Designing a minibinder against an archaeal DUF5615 protein

The target, a DUF5615 domain-containing protein from a Candidatus Bathyarchaeota archaeon, had this sequence: MRGTPTILIDAMLSPLLVGCLKALGYEESYHIKDIFSIDVSDDVIKSFIEEHSAIFITKDRKHFNGIRNGYVILLKDGRFEDELREVLRSLTDIGYPPKLDWVKIESYTSSP

The starting binder, 83 residues long, had this sequence: MKLKISKKEFKEIKKEAKEVSDLAKKARKNAKDKKTKKAIKVVFALYALAELAEELNNQEDKKLVKRGLKLLEKFKKVLKKLS

Modelled complex:
């Protein structure tokens, strides 16, 4: 049984990605600028990932290798839609498929 | 028990989801209220799920897919007011 993962989204990625993940049940999703100053060092980010067993989503192929706890999802450049799809694929592959709260999602519609 | 969705059905679902997603992109600039902004995010999320499900040939519960399509139609009506 798994709880909701902590997801941290790197500064070069859109904060819209956080909102979409929350809509899909990933309630513990954060953009870096929600937690840290814009000039946060990679070492501080690495420590956060390891301390929280977090899933870090980034395009940075160089600076987040060798983490001892947590996970890194590496994205290629692409349209927002492609990035979101690849994040969802990766989360599902590592055991965190989206969990939709249909009642909550349906509450965002107009009355018919 | 899950009922399989054919590849033809997935393509139709993806087409509808993309249409609503394109409307959401257009409407996003005019969205004022929190509920509408969340609806737009849900549309983007549902489109991504539709593409992922087709790509993986995943056999989703047909009942849940019908529920999602119904939501997309409701969101489409809301989003047209903003575009």
């Amino acid at each position: 049984m798994r709880g909701t993962p902590t997801i941290l989204i790197d500064a070069m990625l859109s904060p819209l990605l956080v909102g979409c993940l929350k809509a899909l049940g990933y309630e513990e999703s954060y953009h870096i600028k929600d937690i840290f100053s814009i000039d946060v060092s990679d070492d501080v980010i690495k420590s956060f990932i390891e301390e929280h067993s977090a899933i870090f989503i980034t395009k940075d192929r160089k600076h987040f290798n060798g983490i001892r706890n947590g996970y890194v999802i590496l994205l290629k450049d692409g349209r927002f839609e492609d990035e979101l799809r690849e994040v969802l694929r990766s989360l599902t592959d590592i055991g965190y498929p989206p969990k939709l709260d249909w009642v909550k999602i349906e509450s965002y519609t107009s009355s018919p | 028990m899950k009922l399989k969705i054919s590849k033809k059905e997935f393509k139709e679902i993806k087409k509808e989801a993309k249409e609503v997603s394109d409307l959401a992109k257009k409407a996003r600039k005019n969205a004022k209220d929190k509920k509408t902004k969340k609806a737009i995010k849900v549309v983007f999320a549902l489109y991504a799920l539709a593409e992922l499900a087709e790509e993986l040939n995943n056999q989703e519960d047909k009942k849940l897919v019908k529920r999602g399509l119904k939501l997309l139609e409701k969101f489409k009506k809301v989003l047209k007011k903003l575009s």

The site was a largely helical surface on which the target's Leu16, Cys20, Leu24, Leu84, Leu88 and Leu100 formed a hydrophobic patch. Glu81, Arg85 and Arg89 offered charges along one side, and the helix bearing Trp102, Glu106, Tyr108 and Thr109 lay along another. The binder's second helix covered the patch, its third lay against the Trp102 helix, and its first touched Leu16 and Glu81. All structures and binding changes described here are computational predictions rather than experimental observations. Each variant was made from the best design so far and compared with it.

The first variant carried Phe44Tyr, in the binder's second helix, where the phenylalanine rested on the target's Leu16 and Cys20. Predicted affinity decreased. Tyrosine kept both neighbors, although binder Arg28 lost touch with Leu16. The added hydroxyl may have been poorly accommodated in these nonpolar surroundings.

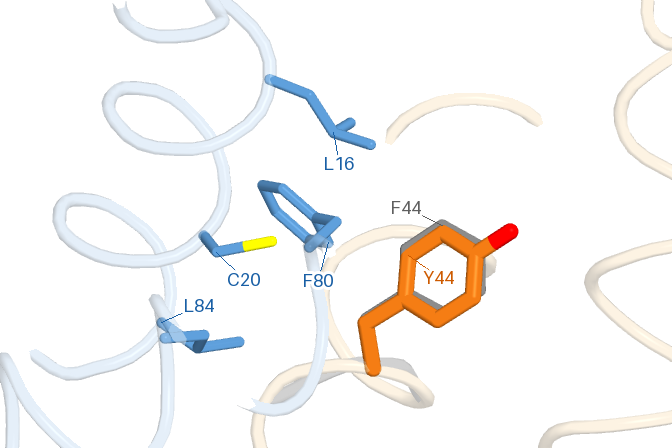
Phe44Tyr near target Leu16, Cys20, Phe80 and Leu84, with the old side chain in gray, the new one in orange and target residues in blue. Only one of the repeated predictions is pictured each time, with dashes for its possible hydrogen bonds; only those that persist from model to model count as bonds in the text.

Leu3Lys and Lys41Glu were tried together. Leu3, in a loop, had no lasting contact with the target, while Lys41, in the second helix, lay against the target's Leu16 and Gly19. The pair was predicted to be beneficial and became the best design so far. Glu41 sat against Gly19 and Cys20, and Lys3 stayed clear of the target. Position 41 was the more direct candidate for the gain, but neither mutation was tested alone.

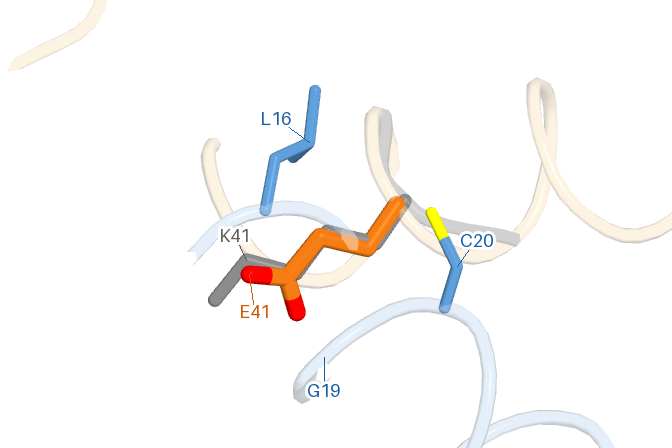
Lys41Glu with target Leu16, Gly19 and Cys20.

Phe44Tyr was next combined with Glu51Val, also in the second helix. Phe44 now touched the target's Phe80 as well as Leu16 and Cys20, and Glu51 formed a salt bridge with the target's Arg85. Predicted affinity fell sharply. Tyr44 exchanged Cys20 for Glu81, and Val51 touched Arg85 without being able to pair with its charge. Both mutations may have contributed.

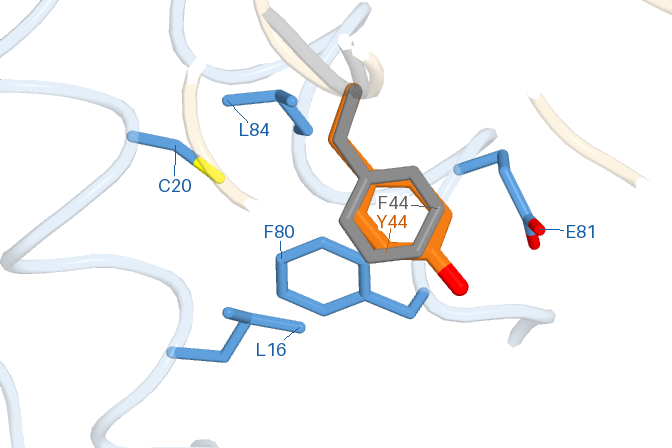
Phe44Tyr with target Leu16, Cys20, Phe80, Glu81 and Leu84.

Glu51Phe replaced the same partner of the target's Arg85, this time as a single mutation. It was predicted to be strongly deleterious. The ring lay against Arg85, but the salt bridge was gone, and binder Val42 and Leu71 both lost contact with the target's Ile105. Nonpolar contact was apparently a poor substitute for a charged group at this edge of the site.

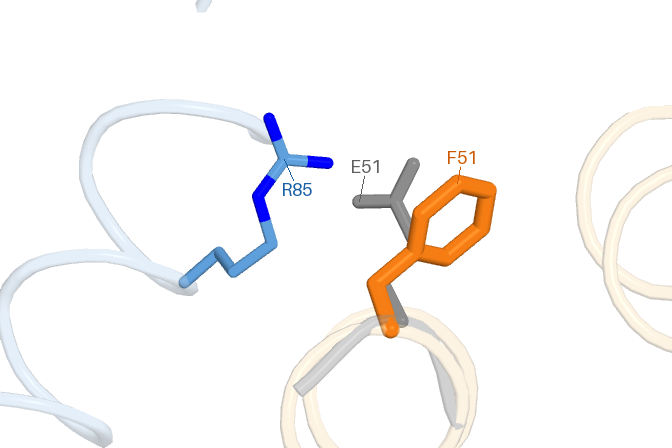
Glu51Phe beside target Arg85.

Leu52Phe enlarged a second-helix residue that rested on the target's Leu88 and Arg89. The mutation was predicted to be neutral, and leucine was retained. Phenylalanine kept those neighbors and also reached Thr92, suggesting that there was room for a ring but little to gain from it.

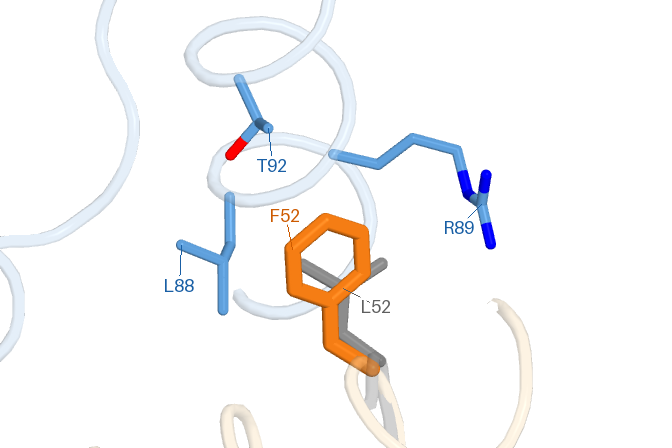
Leu52Phe with target Leu88, Arg89 and Thr92.

Another variant paired Phe44Glu with Phe75Val. Phe44 lay on the target's Leu16, Cys20 and Phe80, and Phe75, in the third helix, on its Tyr108 and Thr109. The combination was expected to hurt considerably. Glu44 only grazed Cys20, Phe80 and Leu84, while Val75 kept Thr109 alone, and several other third-helix contacts disappeared. Placing a carboxylate in a hydrophobic patch was probably costly, though its effect could not be separated from the loss of the ring at position 75.

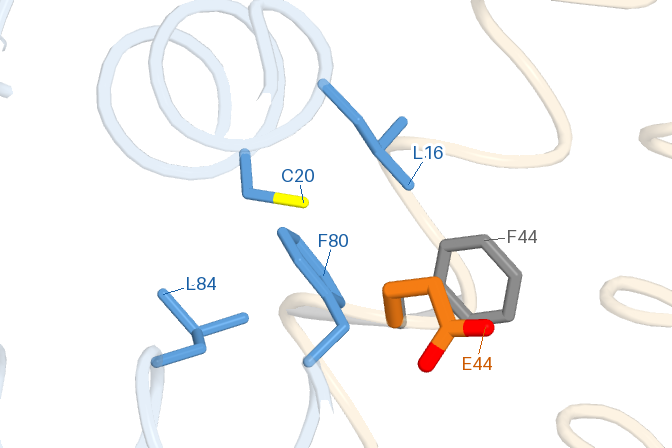
Phe44Glu with target Leu16, Cys20, Phe80 and Leu84.

Leu64Gln altered a third-helix residue that only brushed the target's Trp102. Predicted affinity increased, and the mutation was carried forward. Glutamine made equally slight contact, while binder Arg67 settled against the target's Glu106 and Val78 left Thr109. A polar side chain may have suited this marginal position, but the contacts did not clearly explain the gain.

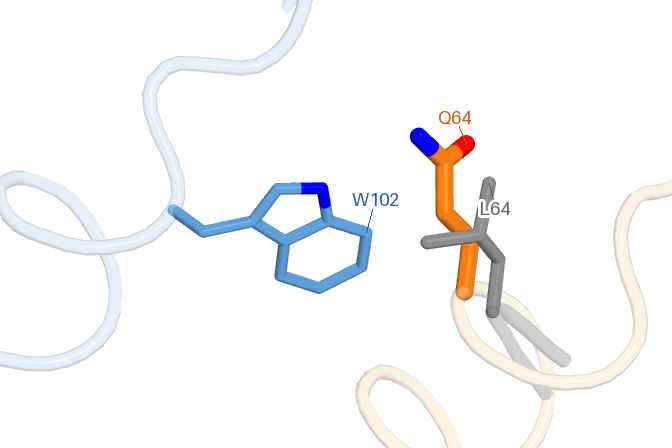
Leu64Gln beside target Trp102.

One turn along that helix, Arg67Ser shortened a side chain that lay against the target's Trp102 and formed a salt bridge with its Glu106. This was predicted to be deleterious. Serine made no persistent target contact, and new interactions elsewhere, including a salt bridge from binder Lys74 to Glu106, did not compensate. The position seemed to need enough length to reach the target.

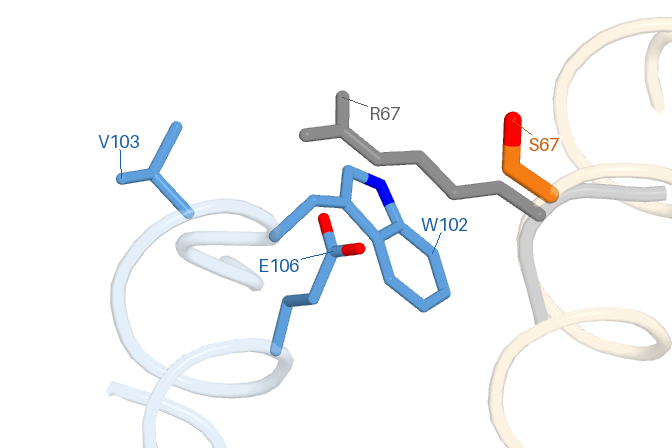
Arg67Ser with target Trp102, Val103 and Glu106.

Asp61Phe changed a third-helix residue that had no regular contact with the target. The mutation was expected to help, and it joined the best design so far. The ring reached the target's Thr92 and Pro98, probably extending the hydrophobic interface over surface that aspartate had left unused. Binder Gln64 also closed in on Trp102, and Ala39 on Tyr108. Arg67 lost its salt bridge with Glu106, which suggested that its contact with Trp102 might be the more important one.

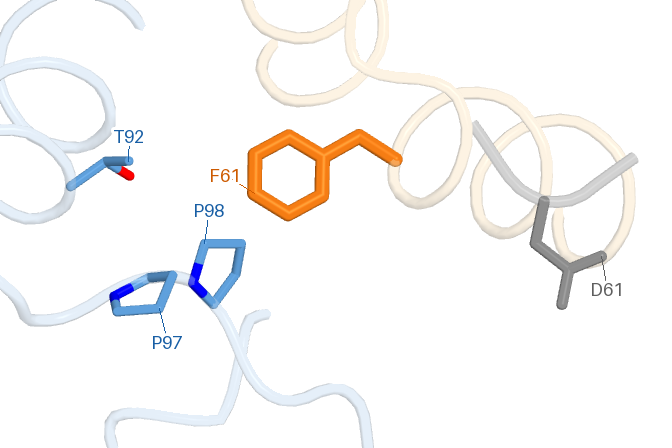
Asp61Phe with target Thr92, Pro97 and Pro98, the old binder superimposed on the new pose.

Glu51Arg reversed the charge of the residue paired with the target's Arg85. Predicted affinity was essentially unchanged, so glutamate stayed. Arg51 came close to the like charges of the target's Arg79 and Arg85, but it formed a salt bridge with Asp82 and a hydrogen bond to the backbone of Glu81. Meanwhile, binder Glu55 took over the pairing with Arg85. This rearrangement, not seen with valine or phenylalanine, probably preserved the polar network.

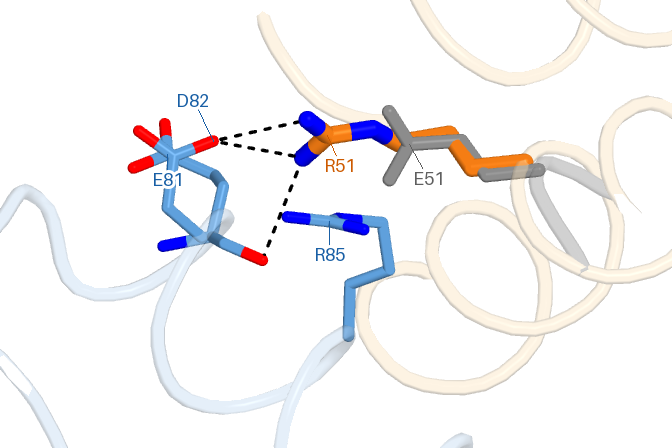
Glu51Arg with target Glu81, Asp82 and Arg85.

Ala48Tyr put a large ring in the middle of the second helix, where a methyl group had met the target's Leu84. A large decrease in affinity was predicted. Tyrosine touched Glu81 as well as Leu84, but it was probably too bulky for a place where the two proteins approached closely.

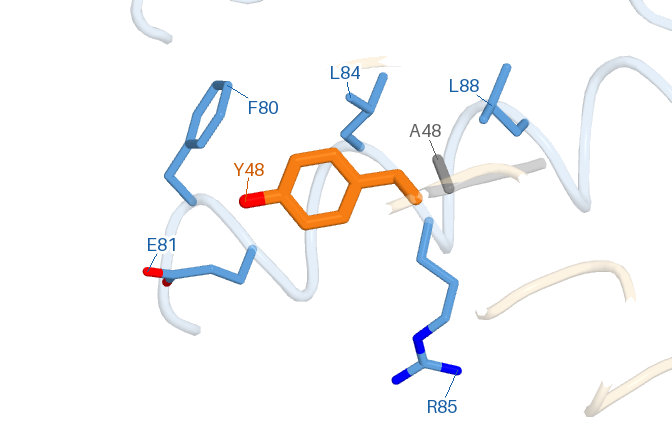
Ala48Tyr with target Phe80, Glu81, Leu84, Arg85 and Leu88.

Leu46Tyr replaced a second-helix residue that made only glancing contact with the target's Leu100. It was expected to hurt. Tyrosine reached Trp102, but binder Lys35 and Ala39 lost their hold on the target's Tyr108, and Lys35 also lost a hydrogen bond to the backbone of Ser110. The larger residue may have shifted the helix, gaining contact in one place at the expense of another.

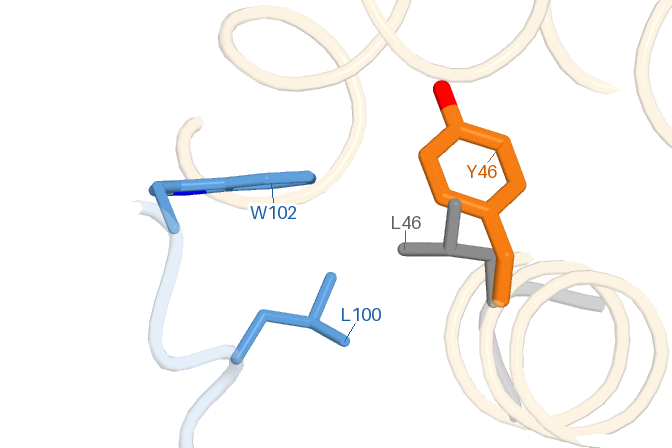
Leu46Tyr with target Leu100 and Trp102.

In the first helix, Arg28Tyr exchanged a side chain that leaned on the target's Leu16. The predicted effect was neutral, and the mutation was not kept. Tyrosine touched the same leucine, so a ring could apparently serve as well as the aliphatic stem of arginine.

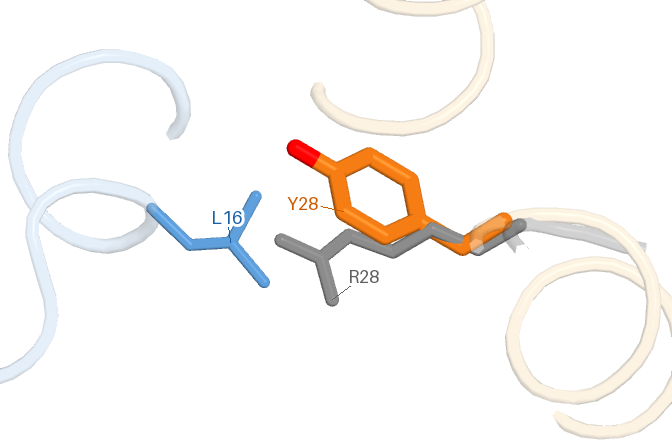
Arg28Tyr beside target Leu16.

Ala48Phe was tested with Leu72Thr. Ala48 faced the target's Leu84, and Leu72, in the third helix, touched its Thr109. Predicted affinity decreased. Thr72 retained its contact, and Phe48 spread across Glu81, Leu84 and Arg85, but binder Glu41, Phe44 and Leu49 lost contact with Cys20, Leu16 and Leu88, respectively. As with tyrosine, crowding at position 48 was a plausible cause, although a contribution from Leu72Thr could not be excluded.

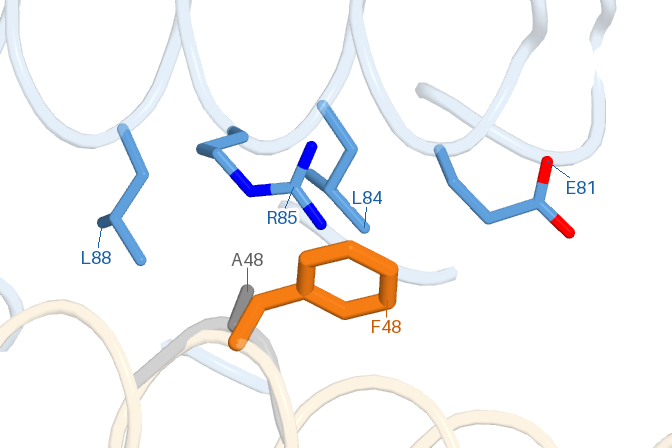
Ala48Phe with target Glu81, Leu84, Arg85 and Leu88.

Arg67His and Phe75Trp were introduced together in the third helix. Arg67 lay on the target's Trp102, while Phe75 by now only skimmed its Thr109. The pair was predicted to be neutral and was set aside. Unlike serine, His67 kept contact with Trp102, and it formed a hydrogen bond to Glu106. Trp75 lay along Thr109, Ser111 and Pro112 and bonded to the Thr109 backbone. Losses elsewhere, including binder Lys35's hydrogen bond to Ser110, may have offset these additions.

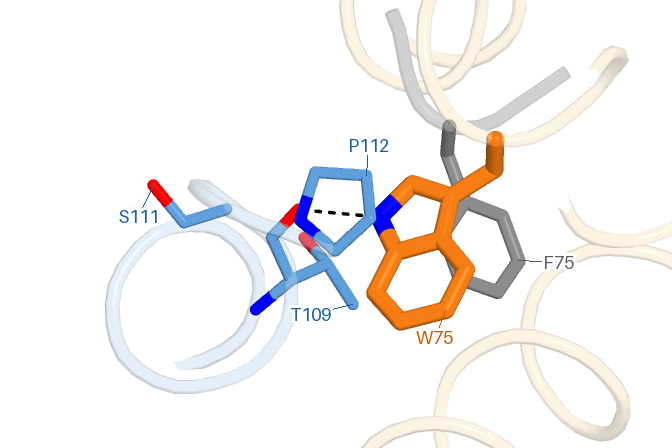
Phe75Trp with target Thr109, Ser111 and Pro112.

A further variant combined Lys25Tyr with Leu49Ala. Lys25, in the first helix, formed a salt bridge with the target's Glu81 while lying near its Arg79, and Leu49, in the second, nestled against its Leu88 and Leu100. The result was predicted to be strongly deleterious. Tyr25 had no sustained target contact, and Ala49 scarcely reached Leu24 and Leu88. Either the missing ion pair or a gap in the hydrophobic center could have been responsible, and both may have mattered.

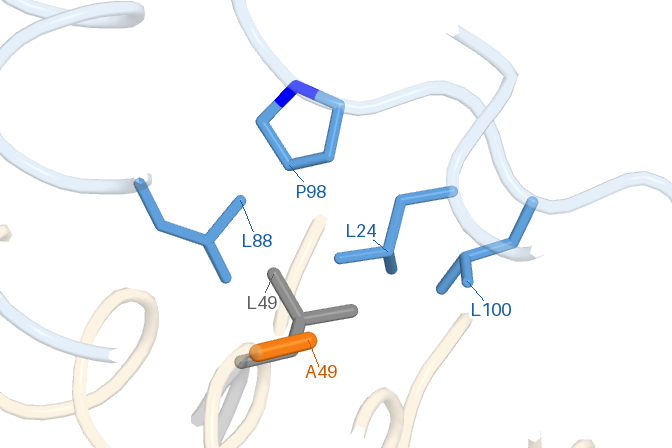
Leu49Ala with target Leu24, Leu88, Pro98 and Leu100.

Leu49Met placed a longer, more flexible side chain at that same contact with the target's Leu88 and Leu100. Predicted affinity stayed about level, and leucine remained. Methionine kept both partners and added Leu24 and Pro98. The two residues probably filled the space comparably, as alanine could not.

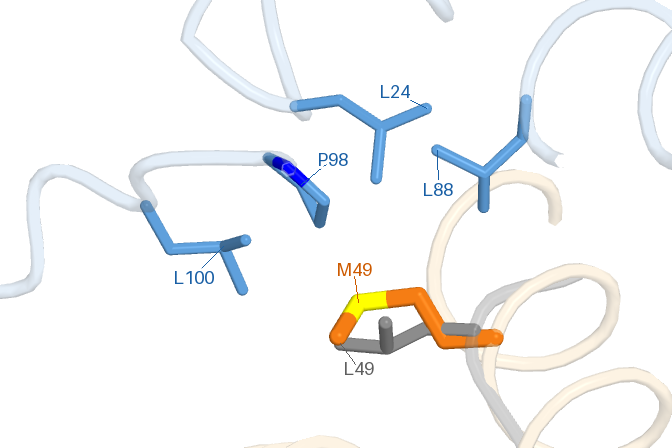
Leu49Met with target Leu24, Leu88, Pro98 and Leu100.

Glu55Leu removed the charge from a second-helix residue that lay against the target's Arg89. It was expected neither to help nor to hurt, and was not adopted. Leucine made the same contact. Glu55 had no salt bridge in the best design so far, which may explain why its charge was dispensable.

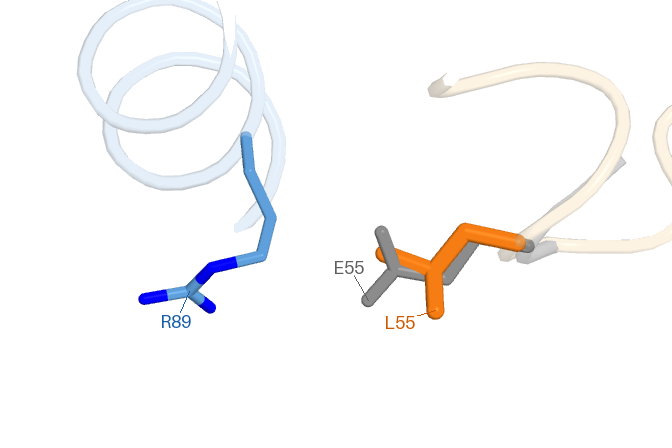
Glu55Leu beside target Arg89.

The best design overall carried Leu3Lys, Lys41Glu, Asp61Phe and Leu64Gln. Its predicted affinity was much higher than that of the starting binder, and its interface was modelled with confidence.

Its sequence was: MKKKISKKEFKEIKKEAKEVSDLAKKARKNAKDKKTKKAIEVVFALYALAELAEELNNQEFKKQVKRGLKLLEKFKKVLKKLS

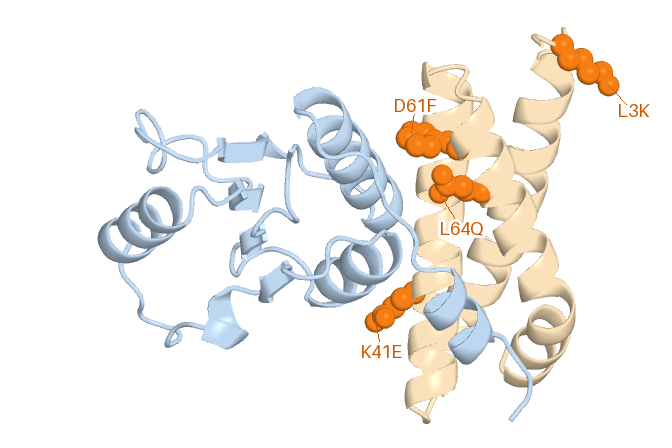
The final complex, with the target in pale blue, the binder in pale orange and the side chains that differ from the start as orange spheres.

Taken together, the predictions favored a closely fitted hydrophobic center on the binder's second helix. This meant phenylalanine at position 44 against the target's Leu16 and Cys20, a small residue at 48 against Leu84, leucine or methionine at 49 against Leu88 and Leu100, and leucine or phenylalanine at 52 against Leu88 and Arg89. On the third helix, they favored phenylalanine at 61 to cover the target's Thr92 and Pro98, glutamine over leucine at 64, and a side chain at 67 long enough to reach Trp102.

At the edge, the predictions favored a charged residue at binder position 51, able to pair with the target's Arg85 or Asp82. Glu41 and the salt bridge from Lys25 to the target's Glu81 also belonged to the best design, though neither was tested in isolation, while positions 28 and 55 tolerated the replacements tried. The changes to avoid, by these predictions, were added polarity at 44, aromatic bulk at 46 or 48, a nonpolar residue at 51, and a very short side chain at 67 or, less certainly, at 49.